Our starting design is a nanobody modelled against a thiol reductase thioredoxin from Sneathia. Every structure and outcome here comes from computation, and none from experiment.

The target: MTNYEEYLKFGSDSDKEKQVQMLKEINISSKYTDIIKSISSEKNLLIFAEPFCPDCRILVAIVERIRALNPNGINVEYLSREKNFGKLNMLSSDNRIPCVFRVDGIKIKKILEEYPSELEVTDEVKKEYREGKYTDLIIKVLLNALKSE

The starting nanobody: QVQLVESGGGSVQAGGSLRLSCAASGNTLSGYLMGWFRQAPGKEREGVAALNGLLGSTYYADSVKGRFTVSLDNAKNTVYLQMNSLKPEDTALYYCAAGKLYDGSRSNPFDGFNYWGQGTQVTVSA

Predicted complex (target, then binder):
Amino acid sequence: MTNYEEYLKFGSDSDKEKQVQMLKEINISSKYTDIIKSISSEKNLLIFAEPFCPDCRILVAIVERIRALNPNGINVEYLSREKNFGKLNMLSSDNRIPCVFRVDGIKIKKILEEYPSELEVTDEVKKEYREGKYTDLIIKVLLNALKSE
Amino acid sequence: QVQLVESGGGSVQAGGSLRLSCAASGNTLSGYLMGWFRQAPGKEREGVAALNGLLGSTYYADSVKGRFTVSLDNAKNTVYLQMNSLKPEDTALYYCAAGKLYDGSRSNPFDGFNYWGQGTQVTVSA
């Protein structure tokens, strides 16, 4: 039951400020609007993230922009790593955040573990990621997961 | 590793109720898919109910839906099967099982269980 407002409390006031600023600044192409709005059945995401983490701030910003376009079709619950380490350890390969899962009844499916699997992660890629340069890739990964049944 | 011990089996007349317990040790159940299975004499073992230990969500075989309820008590690390409106056809050896969380990669959620109890007998007389 932990929404974006509760997620913001996982970090310091400074972390919260950075997350709120990223939500304002993230550039989401309008080409995704119709696809996002077309998601018809309730889809549930479970996300391990904390505002101190710059990779989490990018992901959460994108997720919240997507959710705002289809609030009836897309539900998101946030879990901190700090208070949910046991669950993260059972679900992830290395306990790193962010992690995104799709939930449907008893089914739980891993969607993203830290970075999209298509990326070969280097220091340069991490820097570009935190600048928002991989936003389209993240959106495509999330939409592929949200449109699947 | 998790070890599972069932209890609560017994004899009851048709229409009656029983509650089975499955106490777990060695690990917490919050990271597992939990299941109840049954095997009647001369029949294949079948899945009856499942519970996602992380989410608390449940799944039931059609033959028991509306009559059986699976639940988890995290504080006691114990999963329960409440069996109501029992029928003679429910007579079986009942097993508790635990396995990997179900992600949809297998077609049957009942196919992925790795840890099994020894079973508890339920007998329902007409």
């Amino acid at each position: 039951m932990t929404n974006y407002e509760e997620y913001l409390k996982f970090g310091s006031d400074s972390d919260k400020e950075k997350q709120v600023q990223m939500l304002k600044e993230i550039n989401i192409s309008s080409k995704y609007t119709d696809i996002i709005k077309s998601i018809s059945s309730e889809k549930n995401l479970l996300i391990f993230a904390e505002p101190f983490c710059p990779d989490c701030r990018i992901l959460v910003a994108i997720v919240e922009r997507i959710r705002a376009l289809n609030p009836n079709g897309i539900n998101v619950e946030y879990l901190s790593r700090e208070k949910n380490f046991g669950k993260l350890n059972m679900l992830s390969s290395d306990n790193r955040i962010p992690c995104v899962f799709r939930v449907d009844g008893i089914k739980i499916k891993k969607i993203l573990e830290e970075y999209p699997s298509e990326l070969e992660v280097t220091d340069e890629v991490k820097k570009e990621y935190r600048e928002g340069k991989y936003t389209d890739l993240i959106i495509k990964v999330l939409l592929n997961a949200l449109k699947s049944e | 590793q998790v070890q599972l011990v069932e209890s609560g089996g017994g004899s009851v007349q048709a229409g009656g109720s029983l509650r089975l317990s499955c106490a777990a040790s060695g690990n917490t159940l919050s990271g597992y898919l939990m299941g109840w299975f049954r095997q009647a004499p001369g029949k294949e073992r079948e899945g009856v109910a499942a519970l996602n230990g992380l989410l608390g969500s449940t799944y039931y075989a059609d033959s028991v839906k509306g009559r059986f309820t699976v639940s988890l008590d995290n504080a006691k690390n114990t999963v329960y099967l409440q069996m109501n409106s029992l029928k003679p056809e429910d007579t079986a050896l009942y097993y508790c099982a635990a396995g990997k969380l179900y992600d949809g990669s297998r077609s049957n959620p009942f196919d992925g269980f790795n840890y099994w109890g020894q079973g508890t007998q339920v007998t329902v007389s007409a």

Numbering runs sequentially along each chain, not by an antibody scheme. The binder's Leu33, Asn52, Ser57, Tyr59, Tyr102 and Pro109 surround Ile106 in a target loop. CDR3 lies along the strand that follows, while Tyr32 and Leu54 reach a target helix carrying Lys87, Met90 and Leu91. Each mutant is built on, and compared with, the best design so far: the template.

Binder Tyr102 rests on the target's Ile106 and Lys107, and its backbone hydrogen-bonds with that of Ile108. Would Tyr102→Phe be preferred over the template for engaging the target?

Result: No, the template is predicted to bind better. The ring now meets the target's Leu91, Phe101 and Ile108, but the backbone bond is gone, and binder Ser57 loses part of its hold on the loop. In this setting, the new hydrophobic contacts apparently fail to repay those losses.

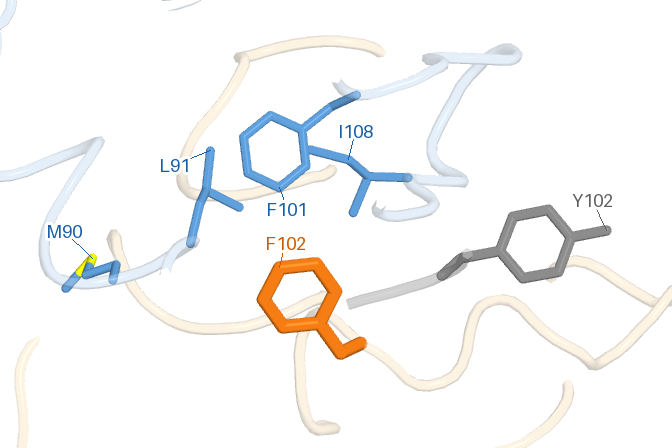
Tyr102→Phe near target Leu91, Phe101 and Ile108, with the old side chain gray, the new one orange and target residues blue. These views use one predicted model apiece and draw its polar contacts as dashes; the text counts only contacts that most of the models share.

Binder Leu33 touches target Ile106, Leu54 lies against Lys87 and Leu91, and Ser57 hydrogen-bonds to the backbone of Gly105 and Ile106. Weaker or stronger: the binder with Leu33→Val/Leu54→Asp/Ser57→Asn?

Result: Far weaker, by prediction. No reliable binding pose emerges. A charge beside Leu91 or crowding at the loop could be responsible, but three simultaneous swaps cannot be told apart.

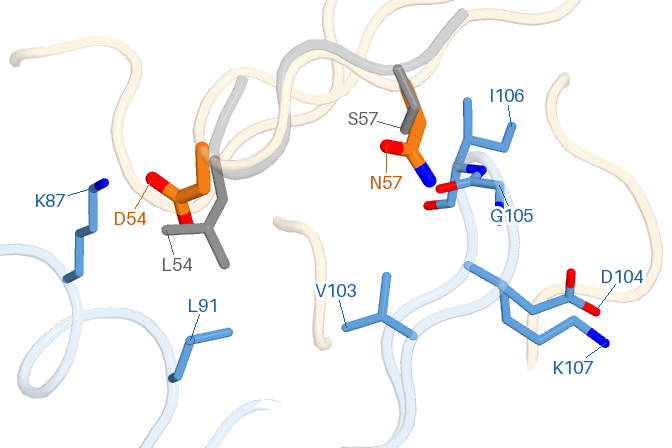
Ser57→Asn and Leu54→Asp overlaid on the template's pose, near target Lys87, Leu91, Gly105 and Ile106.

Take binder Ser57 alone, tucked against the target's Gly105 and Ile106. Would you expect Ser57→Arg to destabilise the complex?

Result: Yes, the complex is likely much less stable, and its arrangement becomes uncertain. Serine bonds to the loop's backbone at close range, and a long, charged arginine probably cannot fit the same space.

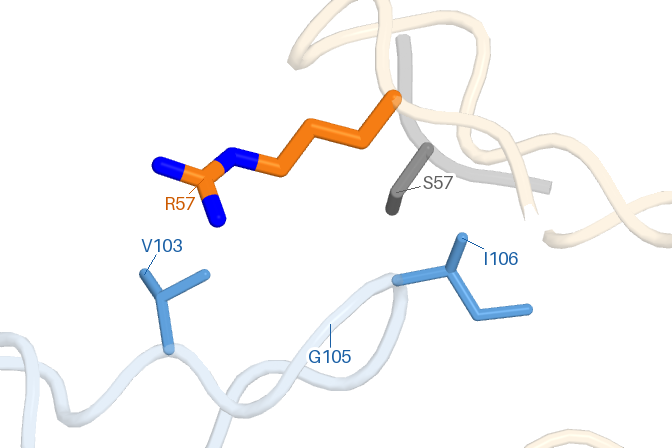
Ser57→Arg beside target Val103, Gly105 and Ile106.

Binder Asn52 both touches target Ile106 and hydrogen-bonds to its backbone. Would Asn52→Leu be favored over the template?

Result: No, the template is expected to bind far better. The mutant finds no convincing placement. Leucine is close to asparagine in size, but its side chain cannot hydrogen-bond, so it may leave a covered backbone group without a partner.

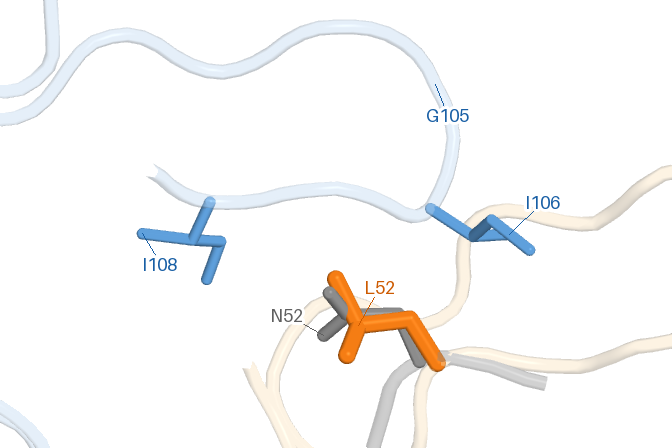
Asn52→Leu beside target Gly105, Ile106 and Ile108.

In CDR2, Leu54 leans on the target helix at Lys87 and Leu91. Does Leu54→Ala make binding weaker or stronger?

Result: Stronger, in the prediction, and this mutant becomes the template. Alanine still touches Leu91, and its backbone now hydrogen-bonds to Lys87, although binder Ser57 gives up its bond to Ile106. A smaller nonpolar side chain may let CDR2 settle more comfortably against the helix.

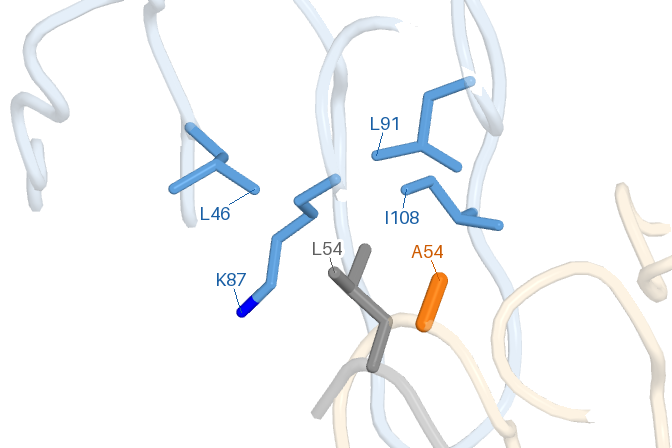
Leu54→Ala among target Leu46, Lys87, Leu91 and Ile108.

The binder's new Ala54 thus contacts both Lys87 and Leu91 of the target. Would Ala54→Asp destabilise the complex?

Result: Yes, the predicted loss of stability is large, and no dependable pose remains. We might imagine aspartate pairing with Lys87, but the cost of stripping water from a carboxylate beside Leu91 probably dominates. Aspartate here could also have been enough to undo the earlier triple mutant.

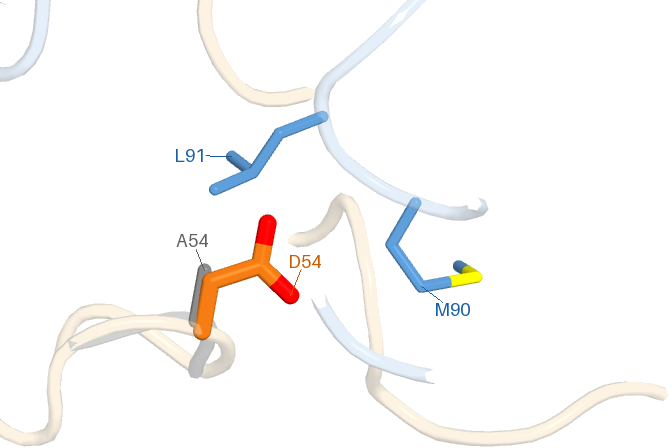
Ala54→Asp overlaid on the template's pose, near target Met90 and Leu91.

Binder Ser57 still bonds to the backbone of target Gly105, Tyr102 lies along Ile106 to Ile108, and Asp103 touches Lys109. Would Ser57→Gln/Tyr102→Leu/Asp103→Asn engage the target better than the template?

Result: No, modelled binding is far poorer, with no trustworthy pose. The swaps lengthen residue 57, remove an aromatic ring and neutralise a charge near a lysine. Crowding at 57 would agree with the arginine mutant, but any of the three could contribute.

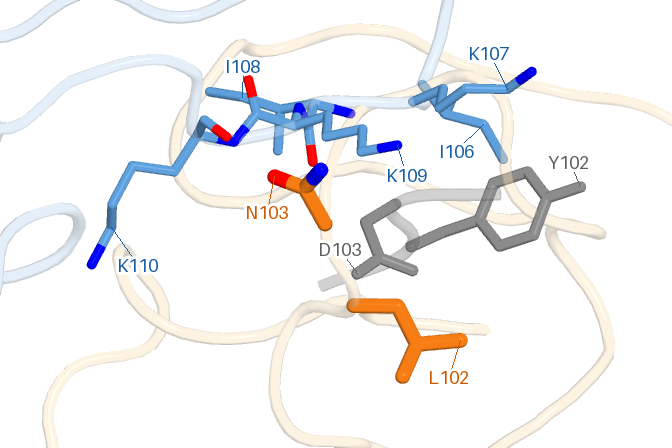
Asp103→Asn and Tyr102→Leu overlaid on the template's pose, along target Ile106 to Lys110.

Binder Leu55 nestles against the target's Val103 and Ile108. Weaker or stronger with Leu55→Thr?

Result: Much weaker, as computed, and the binder can no longer be placed with confidence. Threonine is shorter and more polar, so it probably cannot cover these two hydrophobic side chains as leucine does.

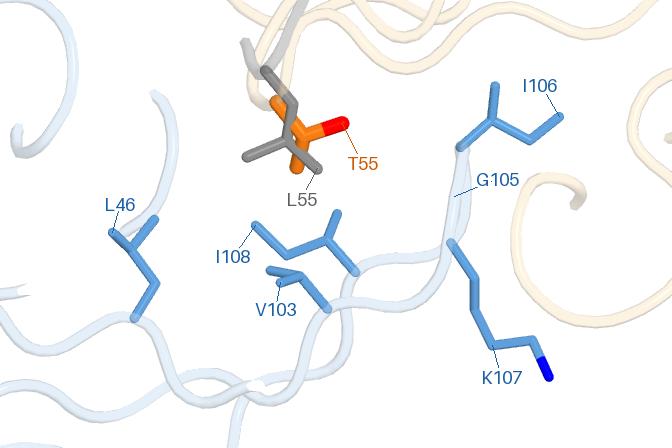
Leu55→Thr overlaid on the template's pose, near target Leu46, Val103 and Ile108.

Binder Leu33 and Tyr102 both contact target Ile106, and Asp103 sits by Lys109. Would you expect Leu33→Arg/Tyr102→Gln/Asp103→Tyr to destabilise the complex?

Result: Yes, it is likely destabilised severely, and no clear pose is found. Adding a positive charge and removing a negative one may suit this lysine-rich strand poorly, and the ring at 102 is lost too. We cannot single out one cause.

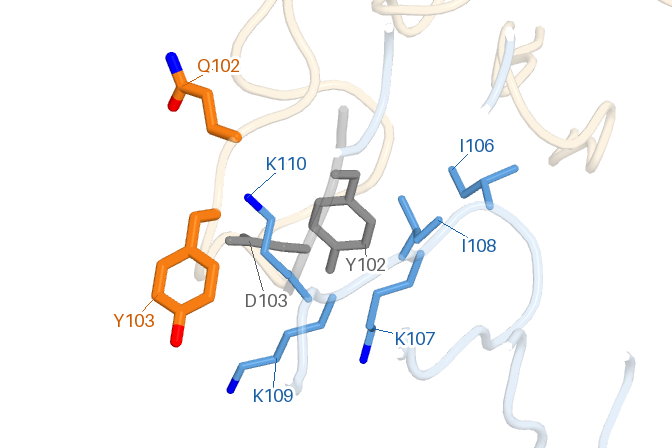
Asp103→Tyr and Tyr102→Gln overlaid on the template's pose, along target Ile106 to Lys110.

The binder's Arg106, in CDR3, has no steady contact with the target. Would Arg106→Phe be preferred over the template?

Result: Yes, it is predicted to bind better and becomes the template. The ring lies across the target's Arg102, Val103, Asp104, Lys107, Ile108 and Lys109, and the pose shifts. Binder Leu33 gains contact with Lys107, Ala54 with Met90, and Tyr102 bonds to the backbone of Leu91. Meanwhile binder Tyr59 and Tyr102 leave Ile106, and Leu101 leaves Ile108.

Arginine and lysine have long hydrocarbon stems beneath their charged tips. A flat ring can plausibly rest on those stems, where another positive side chain would be repelled.

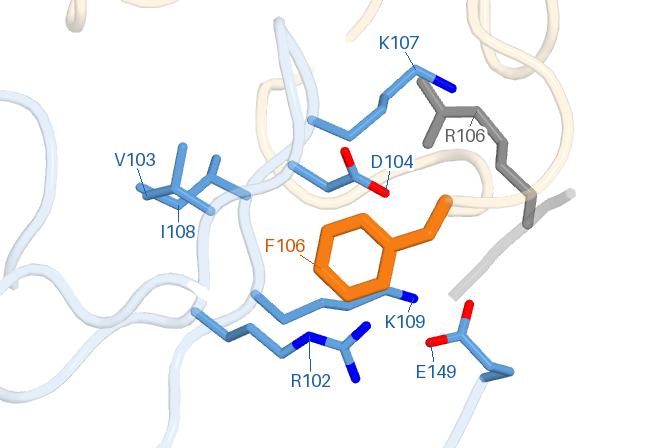
Arg106→Phe near target Arg102, Lys107 and Lys109, with the old binder overlaid on the new pose.

Binder Phe106 now spans the target surface from Arg102 to Lys109. Is the binder weaker or stronger with Phe106→Gly?

Result: Weaker, by prediction. Glycine only grazes target Lys107, which also loses its contact with binder Leu33, its hydrogen bond to the backbone of Ser105 and its salt bridge with Asp111. Binder Tyr59 and Pro109 pick up contacts with Ile106. This suggests that the ring itself contributes, beyond simply removing arginine's charge.

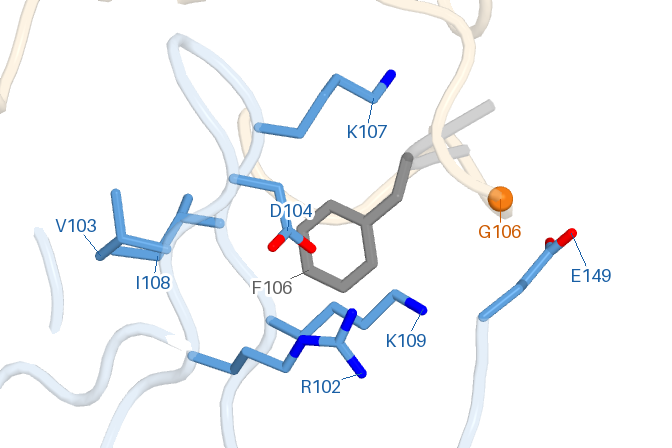
Phe106→Gly near target Arg102, Lys107, Lys109 and Glu149.

In the template, binder Leu33 touches target Lys107 and Thr58 just brushes Ile106. Tyr102 bonds to the backbone of target Leu91 and lies against Phe101 and Ile108 to Lys110. Would Leu33→Ile/Thr58→Tyr/Tyr102→Phe destabilise the complex?

Result: No, the complex is likely stabilised, and all three swaps enter the template. Ile33 contacts target Ile106, while Tyr58 remains peripheral. Phe102 keeps the tyrosine's packing partners, adds Leu91 and bonds through its backbone to Lys109. Elsewhere, binder Ser30 reaches Met90, Tyr59 regains Ile106, and Phe106 reaches Glu149.

Recall that Tyr102→Phe alone fared worse in the starting design. The shifted pose may suit it better, or its companions may supply the gain, so no single swap earns the credit.

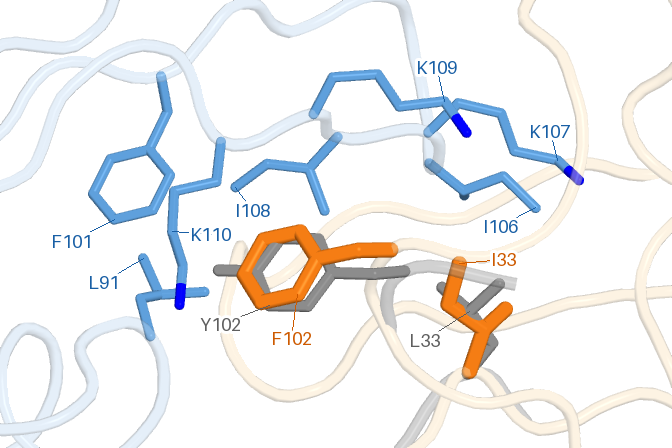
Tyr102→Phe and Leu33→Ile near target Leu91, Phe101, Ile106 and Ile108.

In CDR1, Ser30 touches the target's Met90. Would Ser30→Thr be favored over the template?

Result: No, neither is predicted to bind better, and the template stays. Threonine keeps the Met90 contact, and its extra methyl group seems to add little.

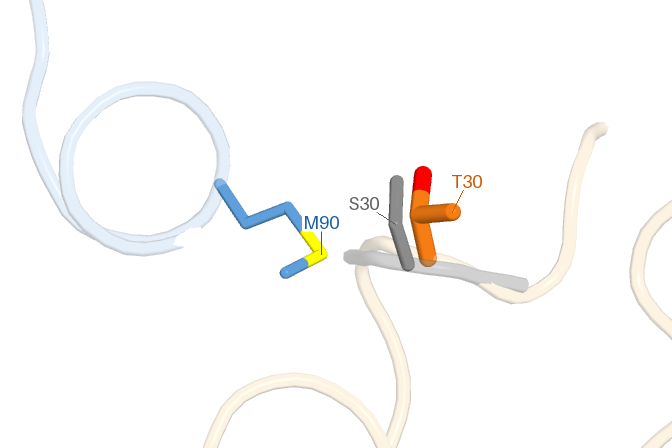
Ser30→Thr beside target Met90.

Consider the same Ser30, still against target Met90. Weaker or stronger: the binder with Ser30→Lys?

Result: Neither; computed binding is about the same, so serine stays. Lysine trades the Met90 contact for a hydrogen bond to the backbone of target Asn89, and binder Phe102 loses touch with Leu91. Position 30 probably lies at the rim, where quite different side chains have room.

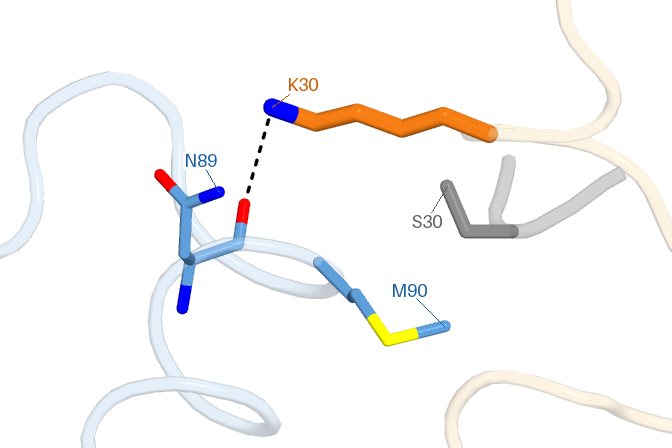
Ser30→Lys beside target Asn89 and Met90.

Binder Leu55 continues to cover the target's Val103 and Ile108. Would you expect Leu55→Asp to destabilise the complex?

Result: Yes, the modelled complex is far less stable and has no well-defined pose. As with threonine, a shorter polar side chain probably leaves the hydrophobic patch poorly covered, this time with a charge to bury as well.

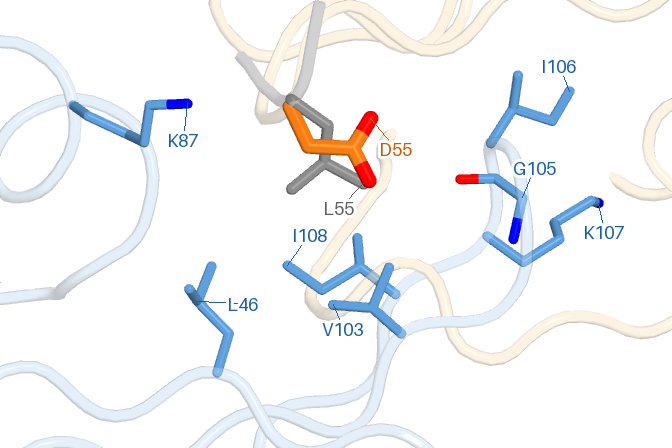
Leu55→Asp overlaid on the template's pose, near target Leu46, Val103 and Ile108.

The best design overall carries Leu33→Ile/Leu54→Ala/Thr58→Tyr/Tyr102→Phe/Arg106→Phe. It is predicted to bind far better than the starting nanobody, with a confidently modelled interface.

Its sequence: QVQLVESGGGSVQAGGSLRLSCAASGNTLSGYIMGWFRQAPGKEREGVAALNGALGSYYYADSVKGRFTVSLDNAKNTVYLQMNSLKPEDTALYYCAAGKLFDGSFSNPFDGFNYWGQGTQVTVSA

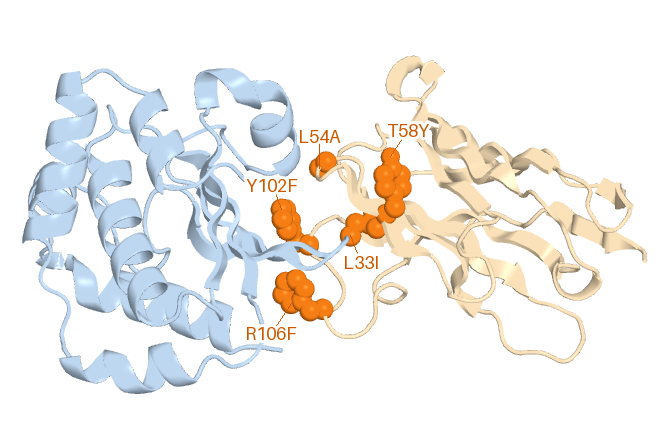
The whole final complex, with the target pale blue, the binder pale orange and side chains that differ from the start as orange spheres.

So what does this target want from a binder? The predictions favor short polar side chains, Asn52 and Ser57, bonding to the backbone of its Gly105–Ile106 loop, with Ile33 and Tyr59 against Ile106. They favor hydrophobic Leu55 over Val103 and Ile108, and small, nonpolar Ala54 against the helix. In CDR3 they favor an aromatic ring at 106 across the target's Arg102, Lys107 and Lys109, in a design where binder Asp111 pairs with Lys107. A second ring at 102 fits by the target's Leu91, Phe101 and Ile108, though the choice between tyrosine and phenylalanine may depend on its surroundings.

Binder position 30 tolerates variety. The predictions argue against aspartate at 54, short polar residues at 55, a long side chain at 57, losing the hydrogen bond at 52, and giving up the ring at 106.